A binder for the protein component of ribonuclease P from Bacteroidota has to cover exposed hydrophobic side chains, on a sheet and an adjoining helix, while accommodating the arginines and lysines around them.

Target sequence: MVDGFTFSHSERLKFRKQIETLFQQGEAFSVYPFRVVHCIAQQGTEKDAPVRAGFSVPKKKMRHAHQRNRIKRLLREAWRHRKHEVYPTVPPTLQLHIFFIFTGREIPDWPATQKAMSKIIHNLQLLKYPQDGTAG

Starting binder: QSPSEENFIFTIGLMALRYSYRELAASEEATAEKLEKQRERIDSLIEHYENGDLDEFNFNSDNPYYPDVEFQ

The starting binder met this surface with two helices and a C-terminal strand. All structures and binding changes here were computed, and none was confirmed by measurement. Substitutions are always in the binder, and the partners named for them belong to the target.

## Trial 1

S4G, L14E and R18P altered the first helix, where Ser4 grazed the target, Leu14 lay against Ile19, Leu22 and Phe23, and Arg18 against Phe23. The substitutions were predicted to reduce affinity sharply. No reliable complex emerged, plausibly because glutamate suits a hydrophobic patch poorly and proline disrupts helices.

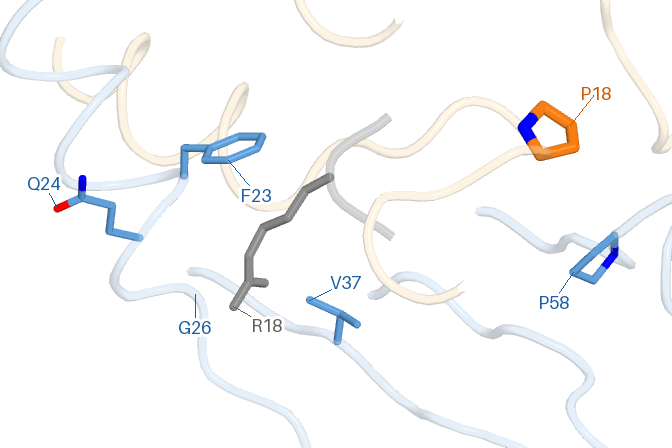
R18P overlaid on the starting pose near target Phe23, with the old side chain gray, the new one orange and target residues blue. Throughout, dashed lines are the polar contacts of just the one model drawn; a bond that most other predictions lack is treated as absent in the text.

## Trial 2

I42F, E50K, P67E and E70D came together. Ile42 had touched Phe23 and Pro67 had touched Pro58, while Glu50 formed salt bridges with Arg12 and Arg16, and Glu70 with Arg76. The predicted outcome was a steep decline, without a convincing pose. Placing lysine beside two arginines was one possible cause.

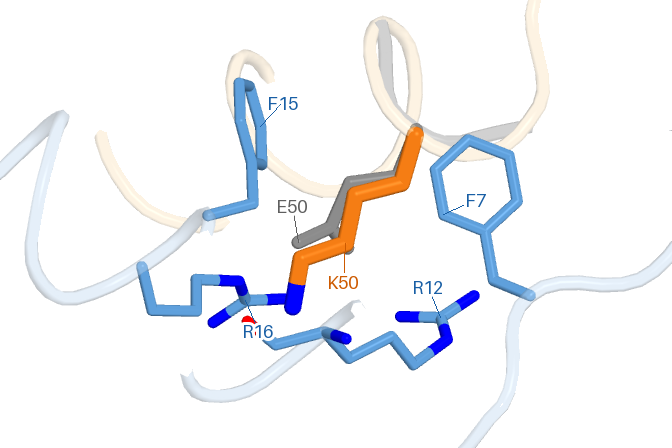
E50K overlaid on the starting pose near target Arg12, Phe15 and Arg16.

## Trial 3

E50K returned with A16G, which removed a methyl group resting on target Phe99. Computed binding showed a large loss against the incumbent, and placement was uncertain. Charge reversal was again suspect, but glycine could also have loosened the helix.

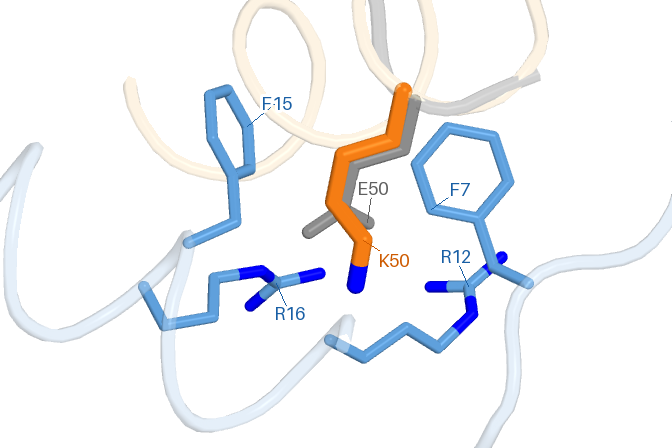
E50K overlaid on the starting pose beside target Phe7, Arg12, Phe15 and Arg16.

## Trial 4

S4D and M15L changed the peripheral Ser4 and a methionine lying on Val37, His38 and Phe99. With these in place, the binder was predicted to underperform badly and found no dependable pose. Branched leucine may have fitted less well than flexible methionine, or Asp4 may have repelled target Asp48.

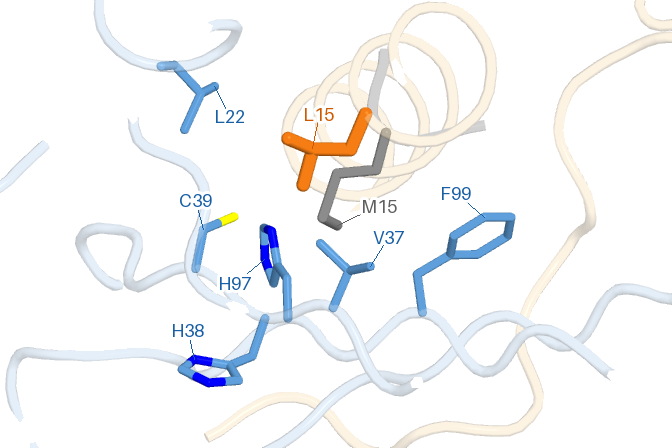
M15L overlaid on the starting pose near target Val37, His38 and Phe99.

## Trial 5

S2M and N7G replaced residues at the fringe of the interface, and Y19M removed a ring lying against Ile101. Predicted affinity dropped sharply. The complex was too uncertain to interpret, though losing the ring or adding a helical glycine could each have hurt.

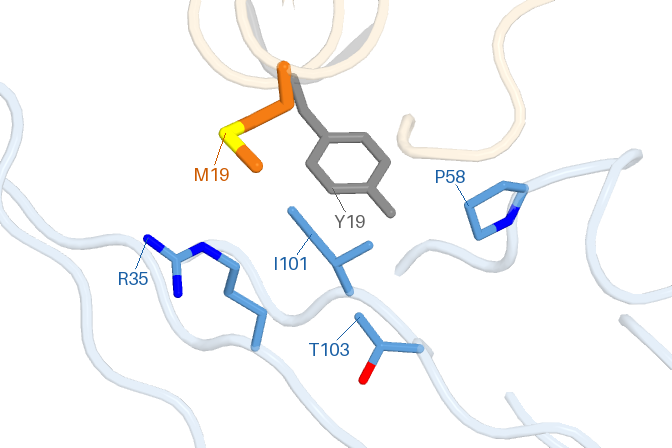
Y19M overlaid on the starting pose near target Pro58 and Ile101.

## Trial 6

P64E, P67L, E70D and Q72D reworked the tail. Pro64 skimmed Lys59 and Lys60, Pro67 touched Pro58, and Glu70 and Gln72 made backbone hydrogen bonds to Phe55 and Ala53. The modelled outcome was a severe decline, with no settled pose. Added negative charge apparently did not suffice, even against a basic surface.

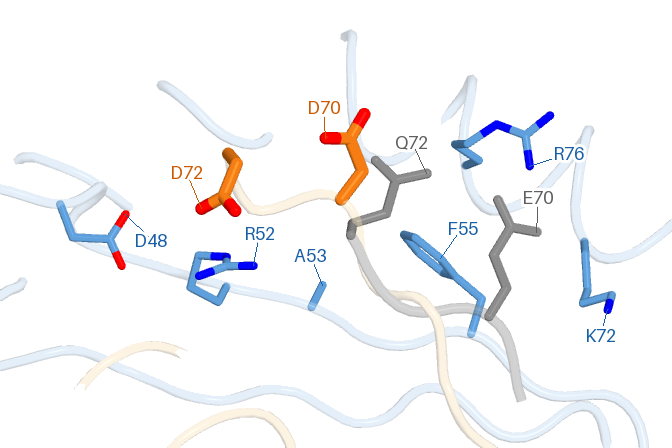
Q72D and E70D overlaid on the starting pose near target Arg52, Phe55 and Arg76.

## Trial 7

L14R, R18K, Y66I and E70D changed two residues touching Phe23, a tyrosine without a steady partner, and the glutamate paired with Arg76. The result was a heavy predicted loss and no trustworthy complex. As in trial 1, charge at binder position 14 may have spoiled hydrophobic packing, and aspartate may have been too short at 70.

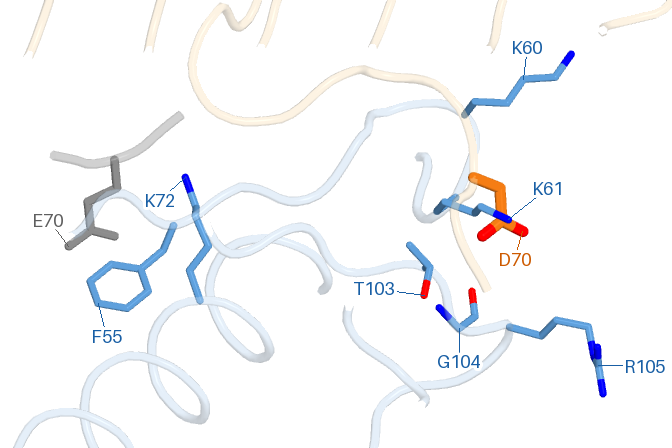
E70D overlaid on the starting pose with target Phe55 and Lys72.

## Trial 8

S2R altered a marginal contact with Glu46, Y19F removed a hydroxyl from the ring on Ile101, and E50D shortened the partner of Arg12 and Arg16. This binder was expected to fall far short of the incumbent. Two substitutions were conservative, and without a credible pose the loss went unexplained.

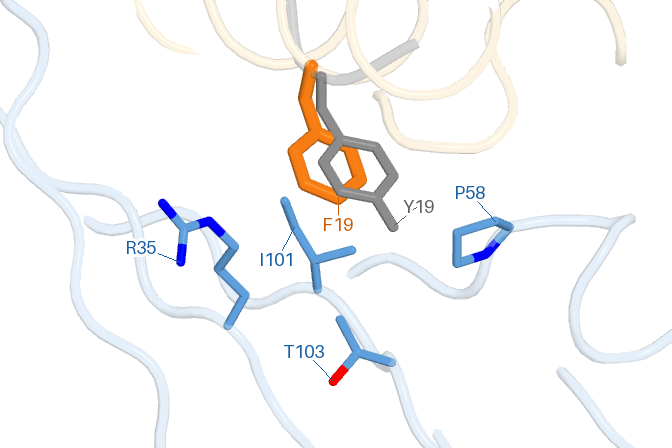
Y19F overlaid on the starting pose near target Arg35, Pro58 and Ile101.

## Trial 9

M15S, F71L and Q72H replaced the methionine on Val37 and Phe99, a ring grazing Ala53, and the glutamine against Phe55 and Arg76. They were predicted to reduce affinity greatly, leaving the pose unresolved. Serine, like leucine earlier, may have failed to fill methionine's space.

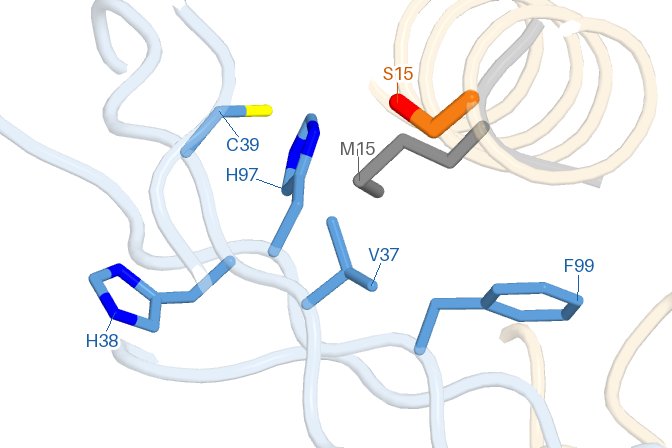
M15S overlaid on the starting pose near target Val37, Cys39 and Phe99.

## Trial 10

R18F, R22F and Q38M came next. Arg18 had leaned on Phe23, Arg22 had brushed Phe23 and Gln24, and Gln38 had no steady partner. The predicted outcome was an improvement, and this became the incumbent.

Phe18 settled against target Arg16 and Ile19, and Phe22 against Glu20, while Met38 stayed unengaged. Binder Tyr19 picked up target Phe23, although binder Thr11 lost its hydrogen bond to His97. The rings probably covered the target helix better while removing positive charge near a basic protein, but no substitution was isolated.

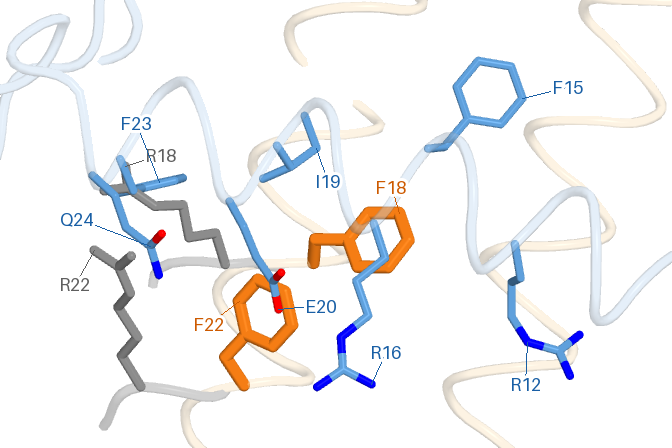
R18F and R22F beside target Arg16, Ile19, Glu20 and Phe23.

## Trial 11

E5W, F22Q and D43M replaced the salt-bridge partner of Arg52, the ring on Glu20, and an aspartate skimming Arg12. Computed binding showed a large loss. Trp5 lay against Arg52, Gln22 had no steady contact, and Met43 only grazed Phe15. Giving up both an ion pair and aromatic packing probably contributed.

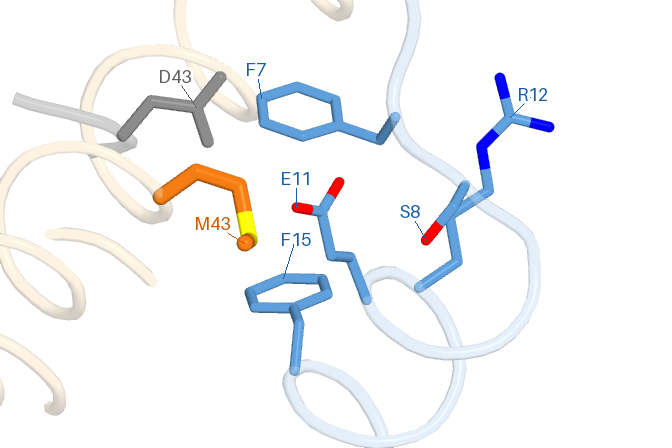
D43M near target Glu11, Arg12 and Phe15.

## Trial 12

F8L changed the ring against Arg52, Ala53 and His97, and Q72D the residue against Ala53, Phe55 and Arg76. The binder was predicted to underperform the incumbent. Leu8 no longer reached Ala53, while Asp72 kept its backbone bonds and traded Arg76 packing for a salt bridge with Lys83. The new ion pair apparently did not repay the lost packing.

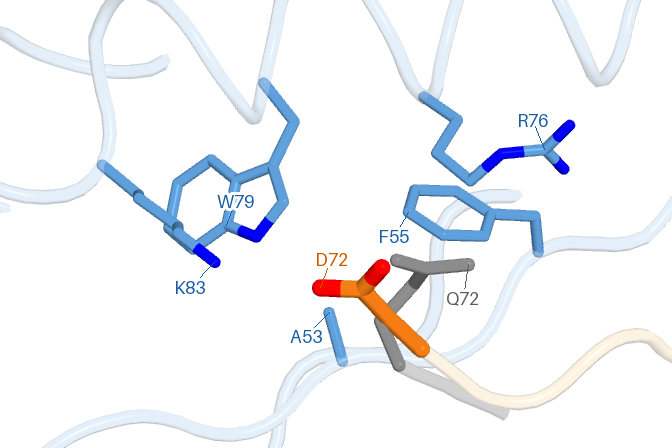
Q72D near target Phe55, Arg76 and Lys83.

## Trial 13

I42Q, D68N, V69F and E70W fell mostly on the strand. Ile42 by then had no steady partner and Val69 only light contacts, but Asp68 paired with Arg68 and Lys72, and Glu70 with Arg76. Predicted affinity fell steeply, with no reliable pose. Neutralizing both acids was a likely cause, possibly compounded by the bulky rings.

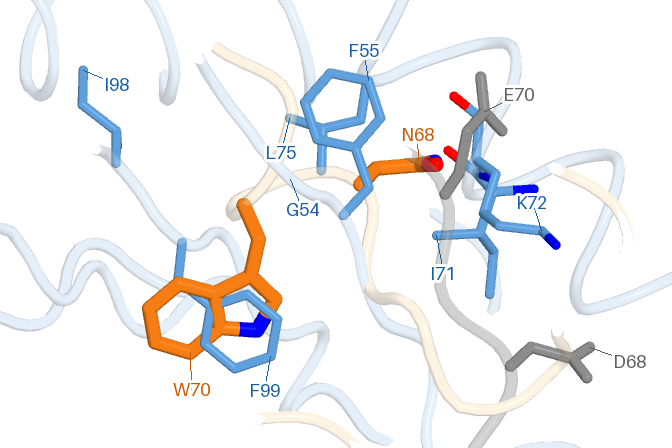
D68N and E70W overlaid on the incumbent's pose near target Phe55 and Lys72.

## Trial 14

E6R, N7D and F18Y changed an unengaged glutamate, an asparagine brushing Ala41 and His97, and the ring on Arg16 and Ile19. Predicted binding was essentially unchanged, and the incumbent stayed. Arg6 and Asp7 made no steady contacts, while Tyr18 kept the packing and added a hydrogen bond to Arg16. Either ring seemed acceptable there.

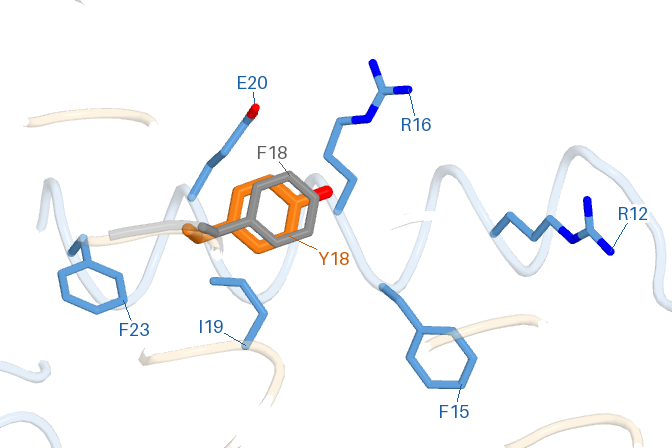
F18Y beside target Arg16 and Ile19.

## Trial 15

N58D and Y66G altered the loop before the strand, where Asn58 had no steady partner and Tyr66 had a backbone hydrogen bond to Lys59. The result was a predicted gain, and both were kept. Gly66 bonded to Lys59 backbone to backbone, and Asp58 stayed unengaged. Glycine's flexibility or the added negative charge may have helped, though the contacts explained little.

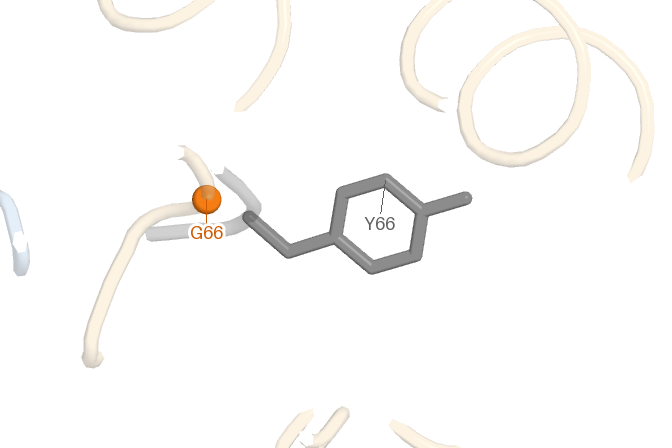
Y66G, with no target residue close enough to be drawn.

## Trial 16

N63S and D68S replaced an asparagine with a backbone bond to Lys59 and the aspartate paired with Arg68 and Lys72. This binder was expected to underperform by a wide margin. Both positions kept their backbone bonds, but Ser68 offered just a hydrogen bond to Lys72 in place of two salt bridges. As with D68N, the missing charge was the likely problem.

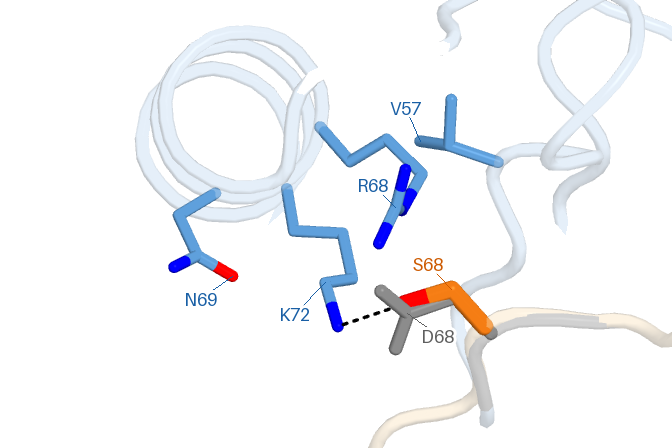
D68S near target Val57, Arg68 and Lys72.

## Trial 17

E5L and F8H changed the glutamate paired with Arg52 and the ring against Arg52, Ala53 and His97. They were predicted to reduce affinity greatly. Leu5 scarcely reached Arg52, whereas His8 kept the ring's neighbors and hydrogen-bonded to the Ala53 backbone. The lost salt bridge, shared with trial 11, may have been responsible, as may histidine's polarity.

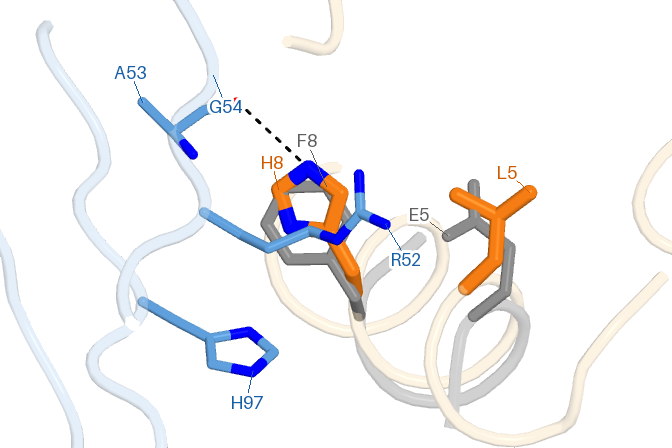
F8H and E5L beside target Arg52, Ala53 and His97.

## Trial 18

R41E, D53T and Y65D replaced residues then lacking steady partners, and V69I enlarged one grazing Phe55, Ser56 and Lys72. The modelled outcome was an improvement, making this the incumbent. Asp65 formed a salt bridge with Lys60, Ile69 remained a light contact, and Glu41 and Thr53 stayed unengaged. The new ion pair and greater net negative charge offered plausible explanations.

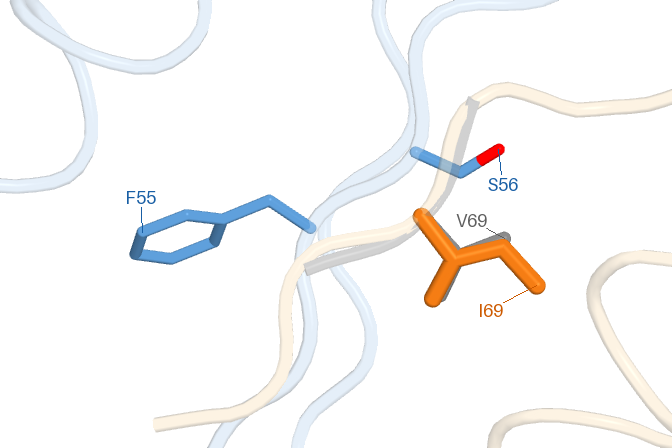
V69I beside target Phe55 and Ser56.

## Trial 19

I12N, A16F and R39K changed Ile12 on Gly54 and Phe99, Ala16 on Phe99, and Arg39 against Arg12. Computed binding showed a large loss. Asn12 lost Gly54, Lys39 disengaged, and Phe16 spread across target residues 54 to 56, Phe99 and Ile101. Binder Glu5 also lost its salt bridge. The broader contact may have reflected crowding, and asparagine probably suited this hydrophobic spot poorly.

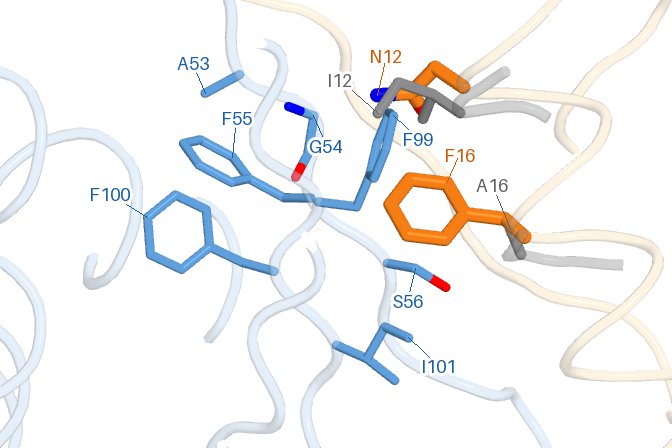
A16F and I12N near target Gly54, Phe99 and Ile101.

## The final design and its site

The best design came from trial 18 and was predicted to bind far better than the start, with a confidently modelled interface. It carried R18F, R22F, Q38M, R41E, D53T, N58D, Y65D, Y66G and V69I.

Final binder: QSPSEENFIFTIGLMALFYSYFELAASEEATAEKLEKMREEIDSLIEHYENGTLDEFDFNSDNPDGPDIEFQ

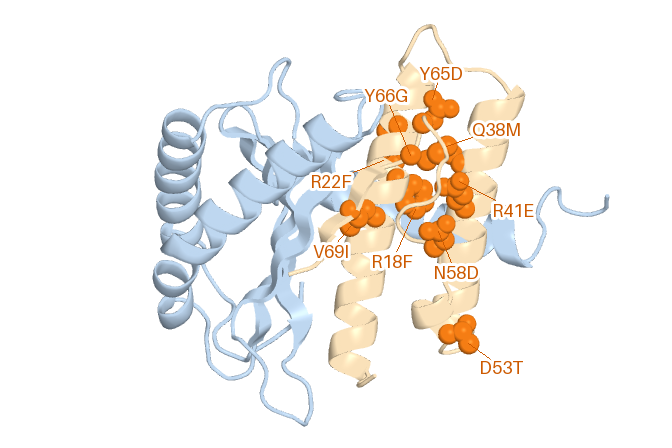
The final complex, with the target pale blue, the binder pale orange and side chains that differ from the start as orange spheres.

Since substitutions always came in groups, individual preferences remain inferences. The predictions favor a hydrophobic first helix, with Phe8 against target Arg52, Ala53 and His97, and with Ile12, Met15 and the small Ala16 over target Phe99. Binder Leu14, Tyr19 and rings at 18 and 22 cover the target helix from Phe15 to Phe23.

They also favor a strand pairing with the target backbone at Ala53, Phe55 and Val57, ending in Gln72, and acids placed against particular target bases: Glu5 with Arg52, Asp65 with Lys60, Asp68 with Arg68 and Lys72, and Glu70 with Arg76. Binder Glu50 is less clear, since variants replacing it fared poorly but its original salt bridges were absent from the final model.

The predictions argue against neutralizing the paired acids, putting charged or polar side chains at binder positions 12, 14 and 15, or introducing glycine or proline into the first helix. An extra hydrogen bond or salt bridge seems a poor trade when it costs existing packing.